Designing a nanobody against Brevibacillus laterosporus glyoxalase

The target is glyoxalase from Brevibacillus laterosporus: MKRFKVTVQREDVYIIELNELLFSEDWMKQFREEFYDFHTLEQHAEHIAQLRARFGGGRLEGYGVPLINGKTQNFYDHPEAGININIVSEDEECDAYTEELK

The starting nanobody, numbered sequentially rather than by an antibody scheme, is: EVQVVESGGGLVQPGGSLRLSCAASGFSPDDIGLAIAWYRQAPGNQHERVAIILADGITKYPDSVKGRFTISRDNAKNTGYLQMNSLKSEDTAVYYCARDLAQSSGLEGYAYWGQGTQVTVSS

Computed backbone of the complex, before any changes:
């Protein structure tokens, strides 16, 4: 058997905009009780970017449907997430580095 | 078409154990790693979440089942599990498996959940 260590690198850059009125203290408390233990908008923005990069798609687990580059996604009837994901770049082709293991 | 099917329920004596399974099909490979939650509902009660396993592997349980219930998953089979030990009469309920949380609003906030499996704890 030959074994290879393969490292795949991807750099995606987003500007995440959050509507503070929808990310209220009550909403954030419910999110912490039911989902992830996040206390700041920065933690939510980081998680949203990770969800986009990792899972793609339109609906964000726990948040709903965001705007993409300021535009509604017609796949869903009512986007209510208070989130705009501005895509600066997505590295879909990814770089990979390979090392044979003895 | 996405489908979620719960199984493994049944009649058991107090102190007994059951292992529930949550088989899912029709998910894209990208969605297999999303959170899996178990809810239960007894007659006349609201749905109660009894376990969740998040995409990063963190698990959460309410005090009513903590230490007795264990959630796990096998992503290769796209299947979640709920091991229930030291069962009590108050655990009697229909148990639902939920996938793909759309809104933070309990079981109905999930995009997919099954028809449920009955667990009855009776002497």

All structures and outcomes here are computed predictions, not laboratory measurements.

What happens with glycine in place of both Ala102 and Ser104 in the binder's CDR3? Ala102 grazes the target's Gly62, Tyr63 and Gly64, while Ser104 makes a backbone hydrogen bond to target Gln30. The variant underperforms in silico, so the starting design remains the incumbent. No reliable pose emerges, perhaps because glycines make the loop too flexible.

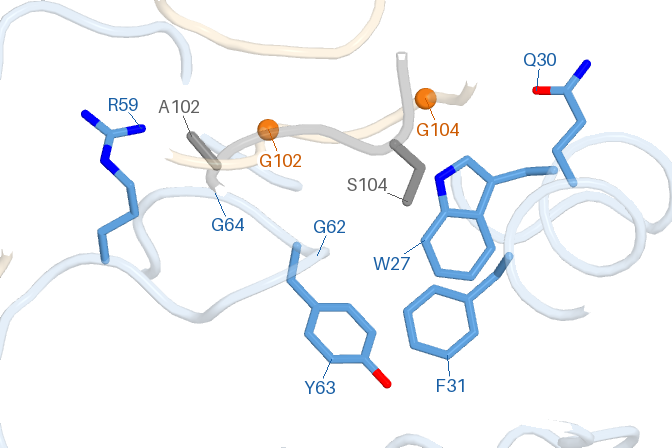
Glycine in place of Ala102 and Ser104, old residues gray and new ones orange, with target residues including Gln30 and Gly62 in blue. Here and below, any dashes link polar atoms that lie close in one sampled model; the description keeps to bonds found in a majority of the models.

What if glycine in place of Ala102 comes with asparagine in place of Leu34, a CDR1 residue resting on target Phe55? Predicted binding is weaker, and the binder's placement is uncertain. A polar amide may suit that aromatic ring poorly, though either mutation could be responsible.

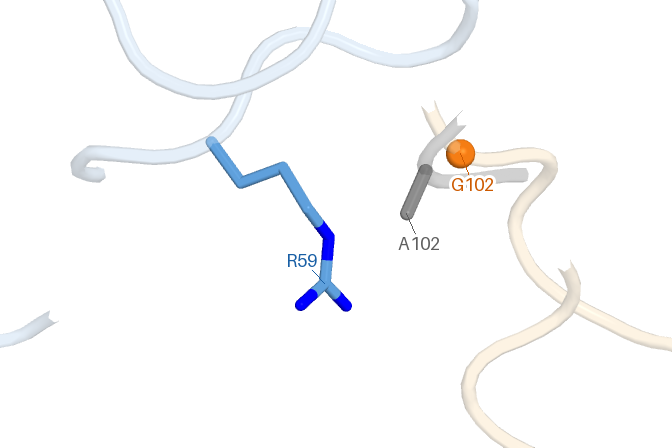
Glycine in place of Ala102, overlaid on the earlier pose near target Arg59.

How does the binder fare with leucine in place of Ser105, a CDR3 residue that brushes target Gln30? This mutation is predicted to be deleterious here. With no dependable pose, the contacts cannot say why.

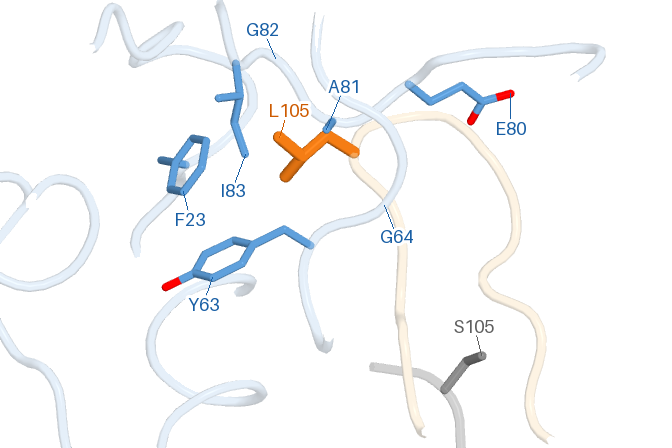
Leucine in place of Ser105, overlaid on the earlier pose near target Phe23, Tyr63 and Glu80.

What about phenylalanine in place of Leu54 and histidine in place of Asp56, in CDR2? Leu54 lies against target Phe35 and Tyr36, and Asp56 just reaches Tyr36. The variant is predicted to bind worse than the incumbent and has no settled position. The new rings might crowd this aromatic patch.

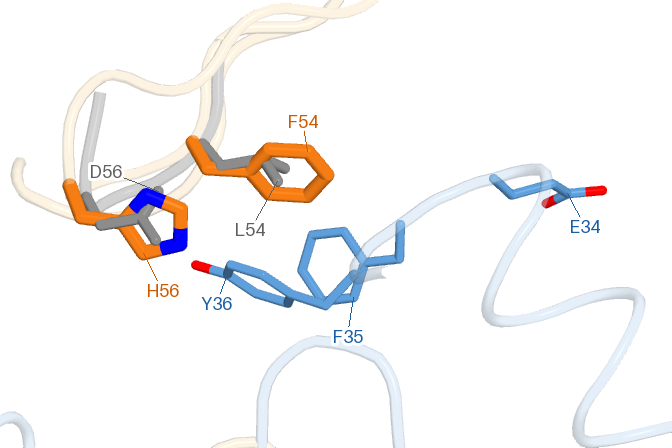
Phenylalanine in place of Leu54 and histidine in place of Asp56, overlaid on the earlier pose near target Phe35 and Tyr36.

How does tyrosine do in place of both Leu54 and Ala102? These binder residues meet the target's Phe35 patch and Gly62 loop, respectively. The pair is predicted to be harmful. The pose is unresolved, and one possibility is that either site lacks room for a large ring.

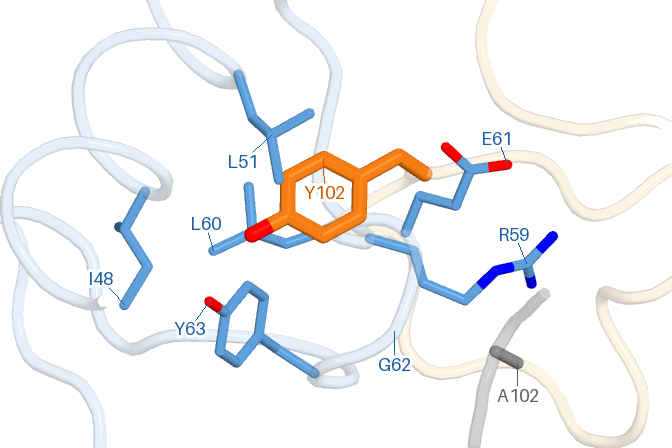
Tyrosine in place of Ala102, overlaid on the earlier pose near target Leu60, Glu61 and Gly62.

What follows from aspartate in place of Ala35 and leucine in place of Asp56? In CDR1, Ala35 nestles against target Glu61 and makes a backbone hydrogen bond to it, while binder Asp56 skims target Tyr36. This variant underperforms in silico, without a clear pose. Repulsion between the new aspartate and Glu61 is a plausible cause.

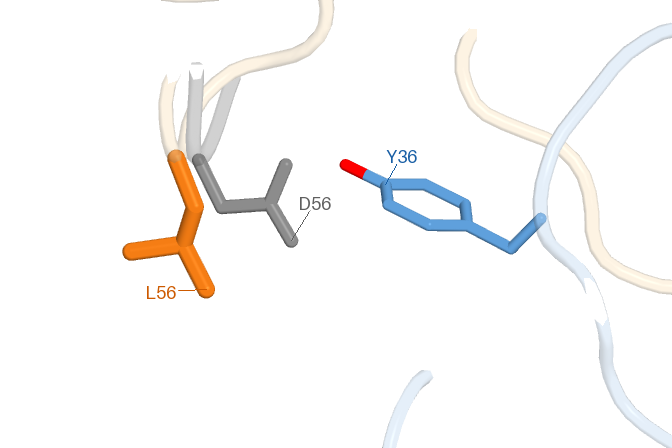
Leucine in place of Asp56, overlaid on the earlier pose beside target Tyr36.

What is the effect of valine in place of Leu101 and asparagine in place of Gly109, both in CDR3? Leu101 leans on target Phe35 and pairs its backbone with that of target Gly62, whereas Gly109 has no lasting contact. Predicted binding weakens, and no trustworthy pose results. The shorter valine may reach Phe35 less well, but its effect is not isolated.

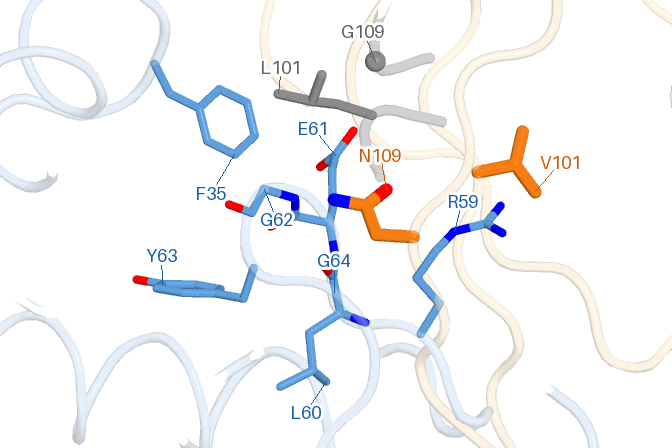
Valine in place of Leu101 and asparagine in place of Gly109, overlaid on the earlier pose near target Phe35 and Gly62.

And if the binder has proline in place of Leu34 and valine in place of Ile52? The original residues sit against target Phe55 and Phe35, respectively. The combination is predicted to be deleterious and leaves the pose in doubt. Proline could distort CDR1, or valine could loosen the fit of CDR2.

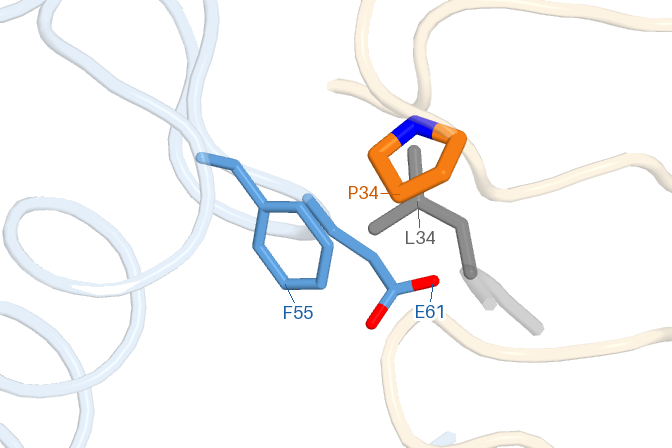
Proline in place of Leu34, with target Phe55 and Glu61.

What about methionine in place of the binder's Leu34, on target Phe55, with serine in place of Ala102, beside target Gly62? The variant is predicted to bind worse, so the starting design is still the incumbent. No convincing pose is available to explain the loss.

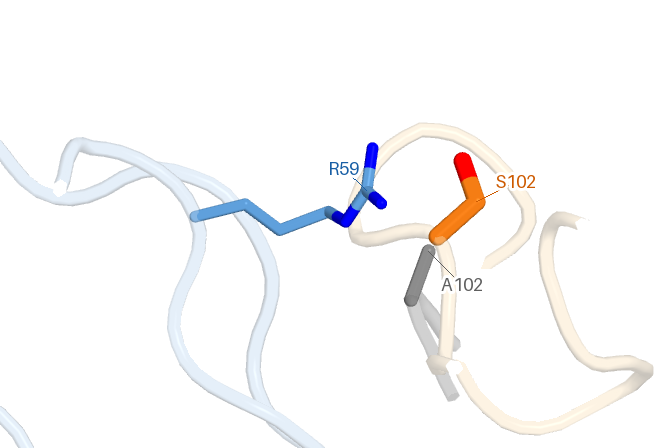
Serine in place of Ala102, overlaid on the earlier pose near target Arg59.

What does leucine do in place of Gln103, a CDR3 residue in faint contact with target Tyr63? The variant outperforms in silico and becomes the incumbent. Leu103 settles against Trp27, Gln30 and Phe31 on a target helix, and its backbone hydrogen-bonds to that of target Gly62. Binder Tyr110 also gains contact with target His78. A nonpolar side chain probably suits the helix's aromatic face better than an amide does.

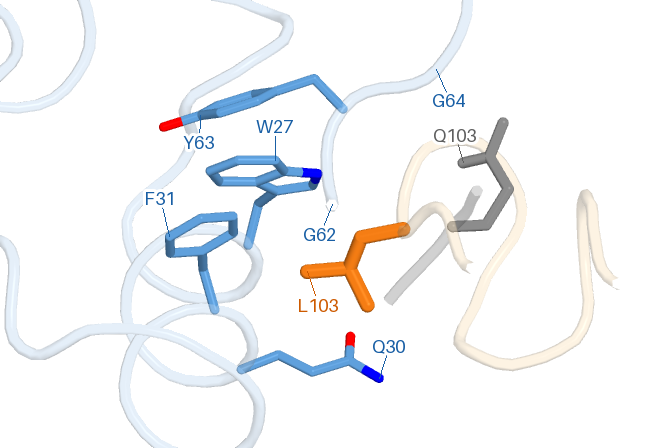
Leucine in place of Gln103, with target Trp27, Gln30, Phe31 and Gly62.

With Leu103 retained, what comes of leucine in place of Asp100 and histidine in place of Tyr110? In CDR3, Asp100 forms a salt bridge with target Arg59, and Tyr110 rests on target His78. Together the mutations are predicted to be beneficial, and both are carried forward. Leu100 lies against Arg59 without the salt bridge, and His110 stays against His78. Binder Tyr112 gains a hydrogen bond to target Asp77, while binder Asp31 loses one to target Tyr76. Leucine may suit the hydrocarbon stretch of arginine, but neither mutation can be credited alone.

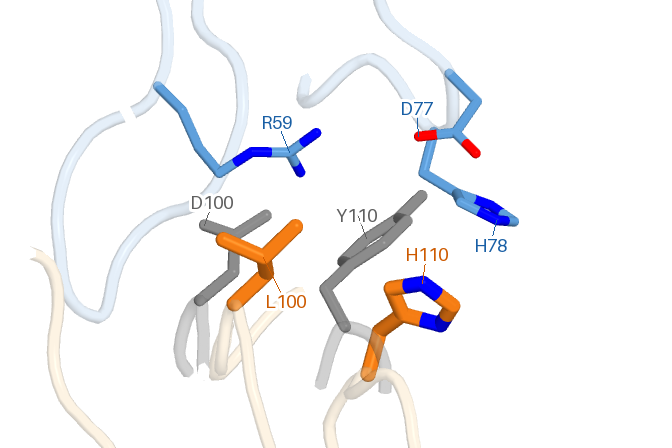
Leucine in place of Asp100 and histidine in place of Tyr110, with target Arg59, Asp77 and His78.

How does this incumbent respond to leucine in place of both Ser105 and Gly109? Ser105 now grazes target Leu22 and Glu80, and Gly109 has no steady partner. Predicted binding is much stronger, making this variant the incumbent. Leu105 fits among target Leu22, Phe23, Trp27, Glu80 and Gly82, with a backbone hydrogen bond to Glu80, while Leu109 only brushes target Glu34 and Phe35. Burial of Leu105 looks the likelier cause, although the mutations arrive together. Leucine at 105 underperforms in the starting design, so its value may depend on the other CDR3 mutations.

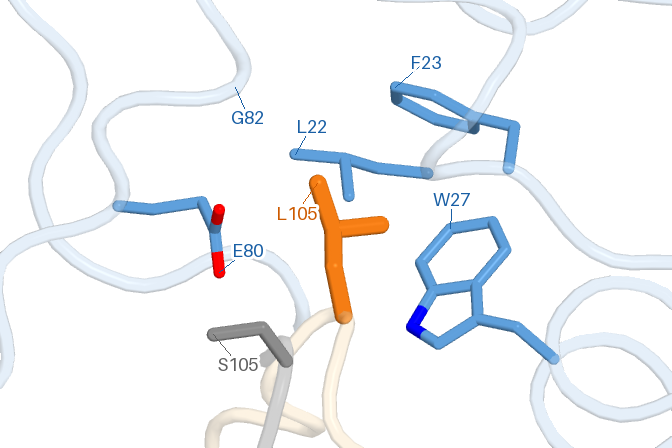
Leucine in place of Ser105, with target Leu22, Phe23, Trp27, Glu80 and Gly82.

What happens with glycine in place of Ala102 and tyrosine in place of His110? Binder Ala102 still skims the target's Gly62 loop, and His110 now both touches and hydrogen-bonds to target His78. The variant is predicted to bind far worse than the incumbent. Gly102 keeps the light contacts, and Tyr110 meets His78 without the hydrogen bond. Binder Leu34 and Ile52 lose their packing against target Phe55 and Phe35. The missing bond, a looser loop or both could be at fault.

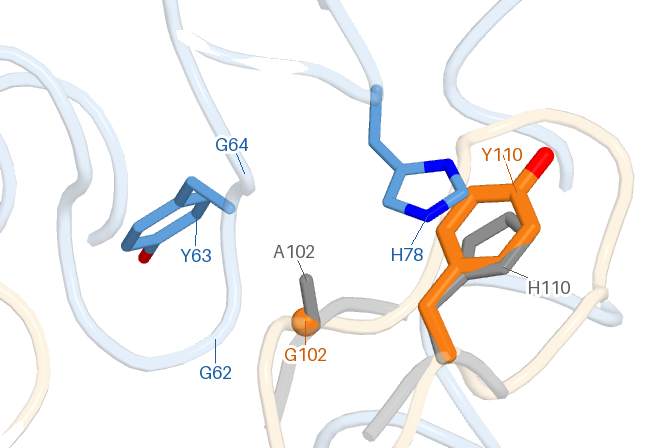
Glycine in place of Ala102 and tyrosine in place of His110, with target Gly62, Tyr63, Gly64 and His78.

What about isoleucine in place of the binder's Leu105, which sits among target Leu22, Phe23, Trp27, Glu80 and Gly82? This mutation is predicted to be very harmful. Ile105 keeps only the contact with Leu22, and the hydrogen bond to Glu80 disappears. Since the two residues are isomers, shape probably matters: branching next to the backbone may prevent the side chain from seating fully.

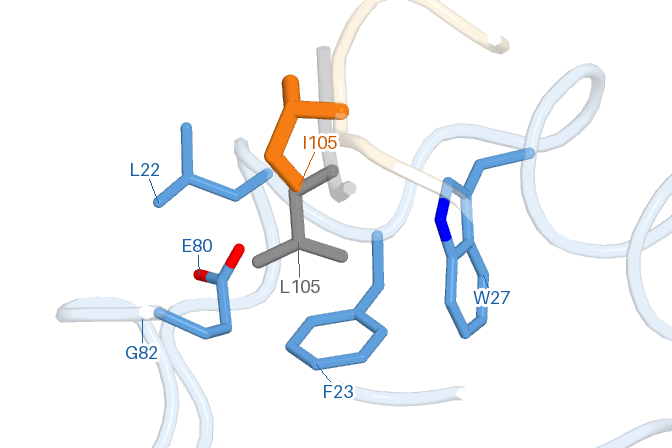
Isoleucine in place of Leu105, with target Leu22, Phe23, Trp27 and Glu80.

How does the binder do with phenylalanine in place of Leu101 and isoleucine in place of Leu103? Leu101 contacts target Phe35, and Leu103 covers target Trp27, Gln30 and Phe31. The variant underperforms in silico by a wide margin. Both backbone bonds to target Gly62 survive, but Phe101 trades Phe35 for target His78, and Ile103 extends its contacts to target Glu34 and Phe35. Binder Leu34 and Ile52 lose their packing, suggesting that the altered CDR3 disturbs the neighbouring loops.

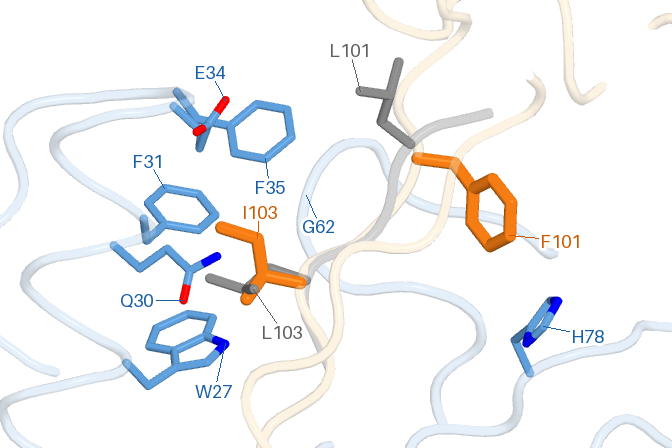
Phenylalanine in place of Leu101 and isoleucine in place of Leu103, with target Trp27, Phe31, Phe35 and His78.

What if the only mutation is phenylalanine in place of Leu103, against target Trp27, Gln30 and Phe31? Predicted binding is far weaker than the incumbent's. Phe103 keeps the backbone hydrogen bonds to target Trp27 and Gly62 but no longer rests on Phe31, and binder Ile52 parts from target Phe35. Binder Arg49 and Lys60 also lose bonds to the target backbone at Glu33 and Arg32. The rigid ring probably fits this helix less well than leucine.

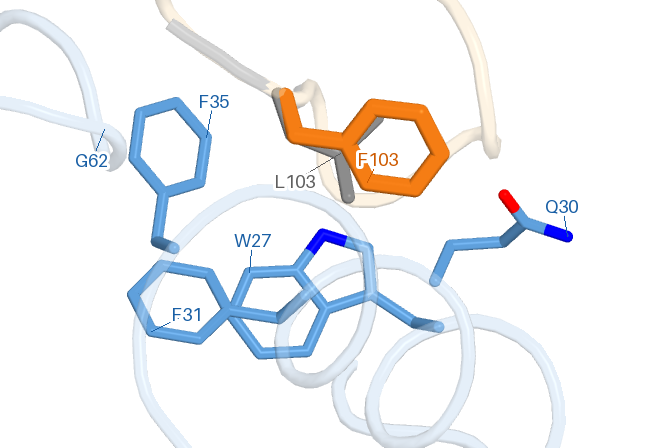
Phenylalanine in place of Leu103, with target Trp27, Gln30, Phe31 and Gly62.

The best design overall has leucine in place of Asp100, Gln103, Ser105 and Gly109, and histidine in place of Tyr110. Its interface is confidently modelled, and it is predicted to bind far better than the starting design.

Its sequence is: EVQVVESGGGLVQPGGSLRLSCAASGFSPDDIGLAIAWYRQAPGNQHERVAIILADGITKYPDSVKGRFTISRDNAKNTGYLQMNSLKSEDTAVYYCARLLALSLGLELHAYWGQGTQVTVSS

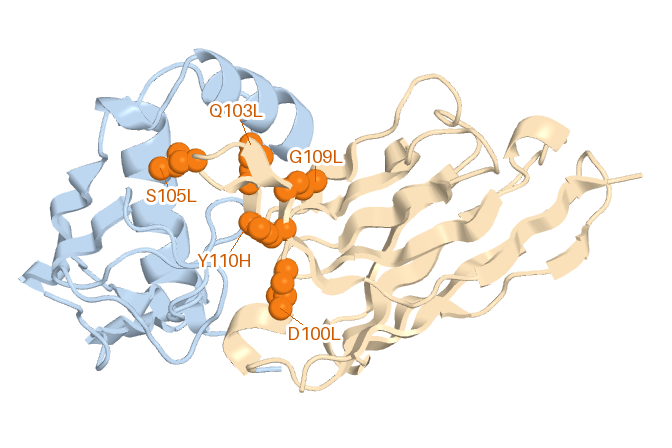
The final complex, with the target pale blue, the binder pale orange and the side chains that differ from the start as orange spheres.

Against this target, the predictions favor leucines at binder positions 103 and 105, covering the largely nonpolar surface around target Phe23, Trp27 and Phe31, with the CDR3 backbone bonded to target Gly62. They also favor Leu100 against target Arg59 together with His110 against target His78. The separate contribution of Leu109 is unknown.

In the favored design, the binder's aliphatic Leu34 meets target Phe55, and its Ile52, Leu54 and Leu101 meet target Phe35. Backbone hydrogen bonds link binder Ala35 and Ala55 to target Glu61, while the binder's basic Arg49 and Lys60 bond to the target backbone around Glu33.

The predictions argue most directly against phenylalanine at binder position 103 and isoleucine at 105, so hydrophobicity alone appears insufficient. With less certainty, because those mutations come in pairs, they also discourage replacing Leu34 or Ala102, putting rings at 54 or 101, and placing an acid beside target Glu61.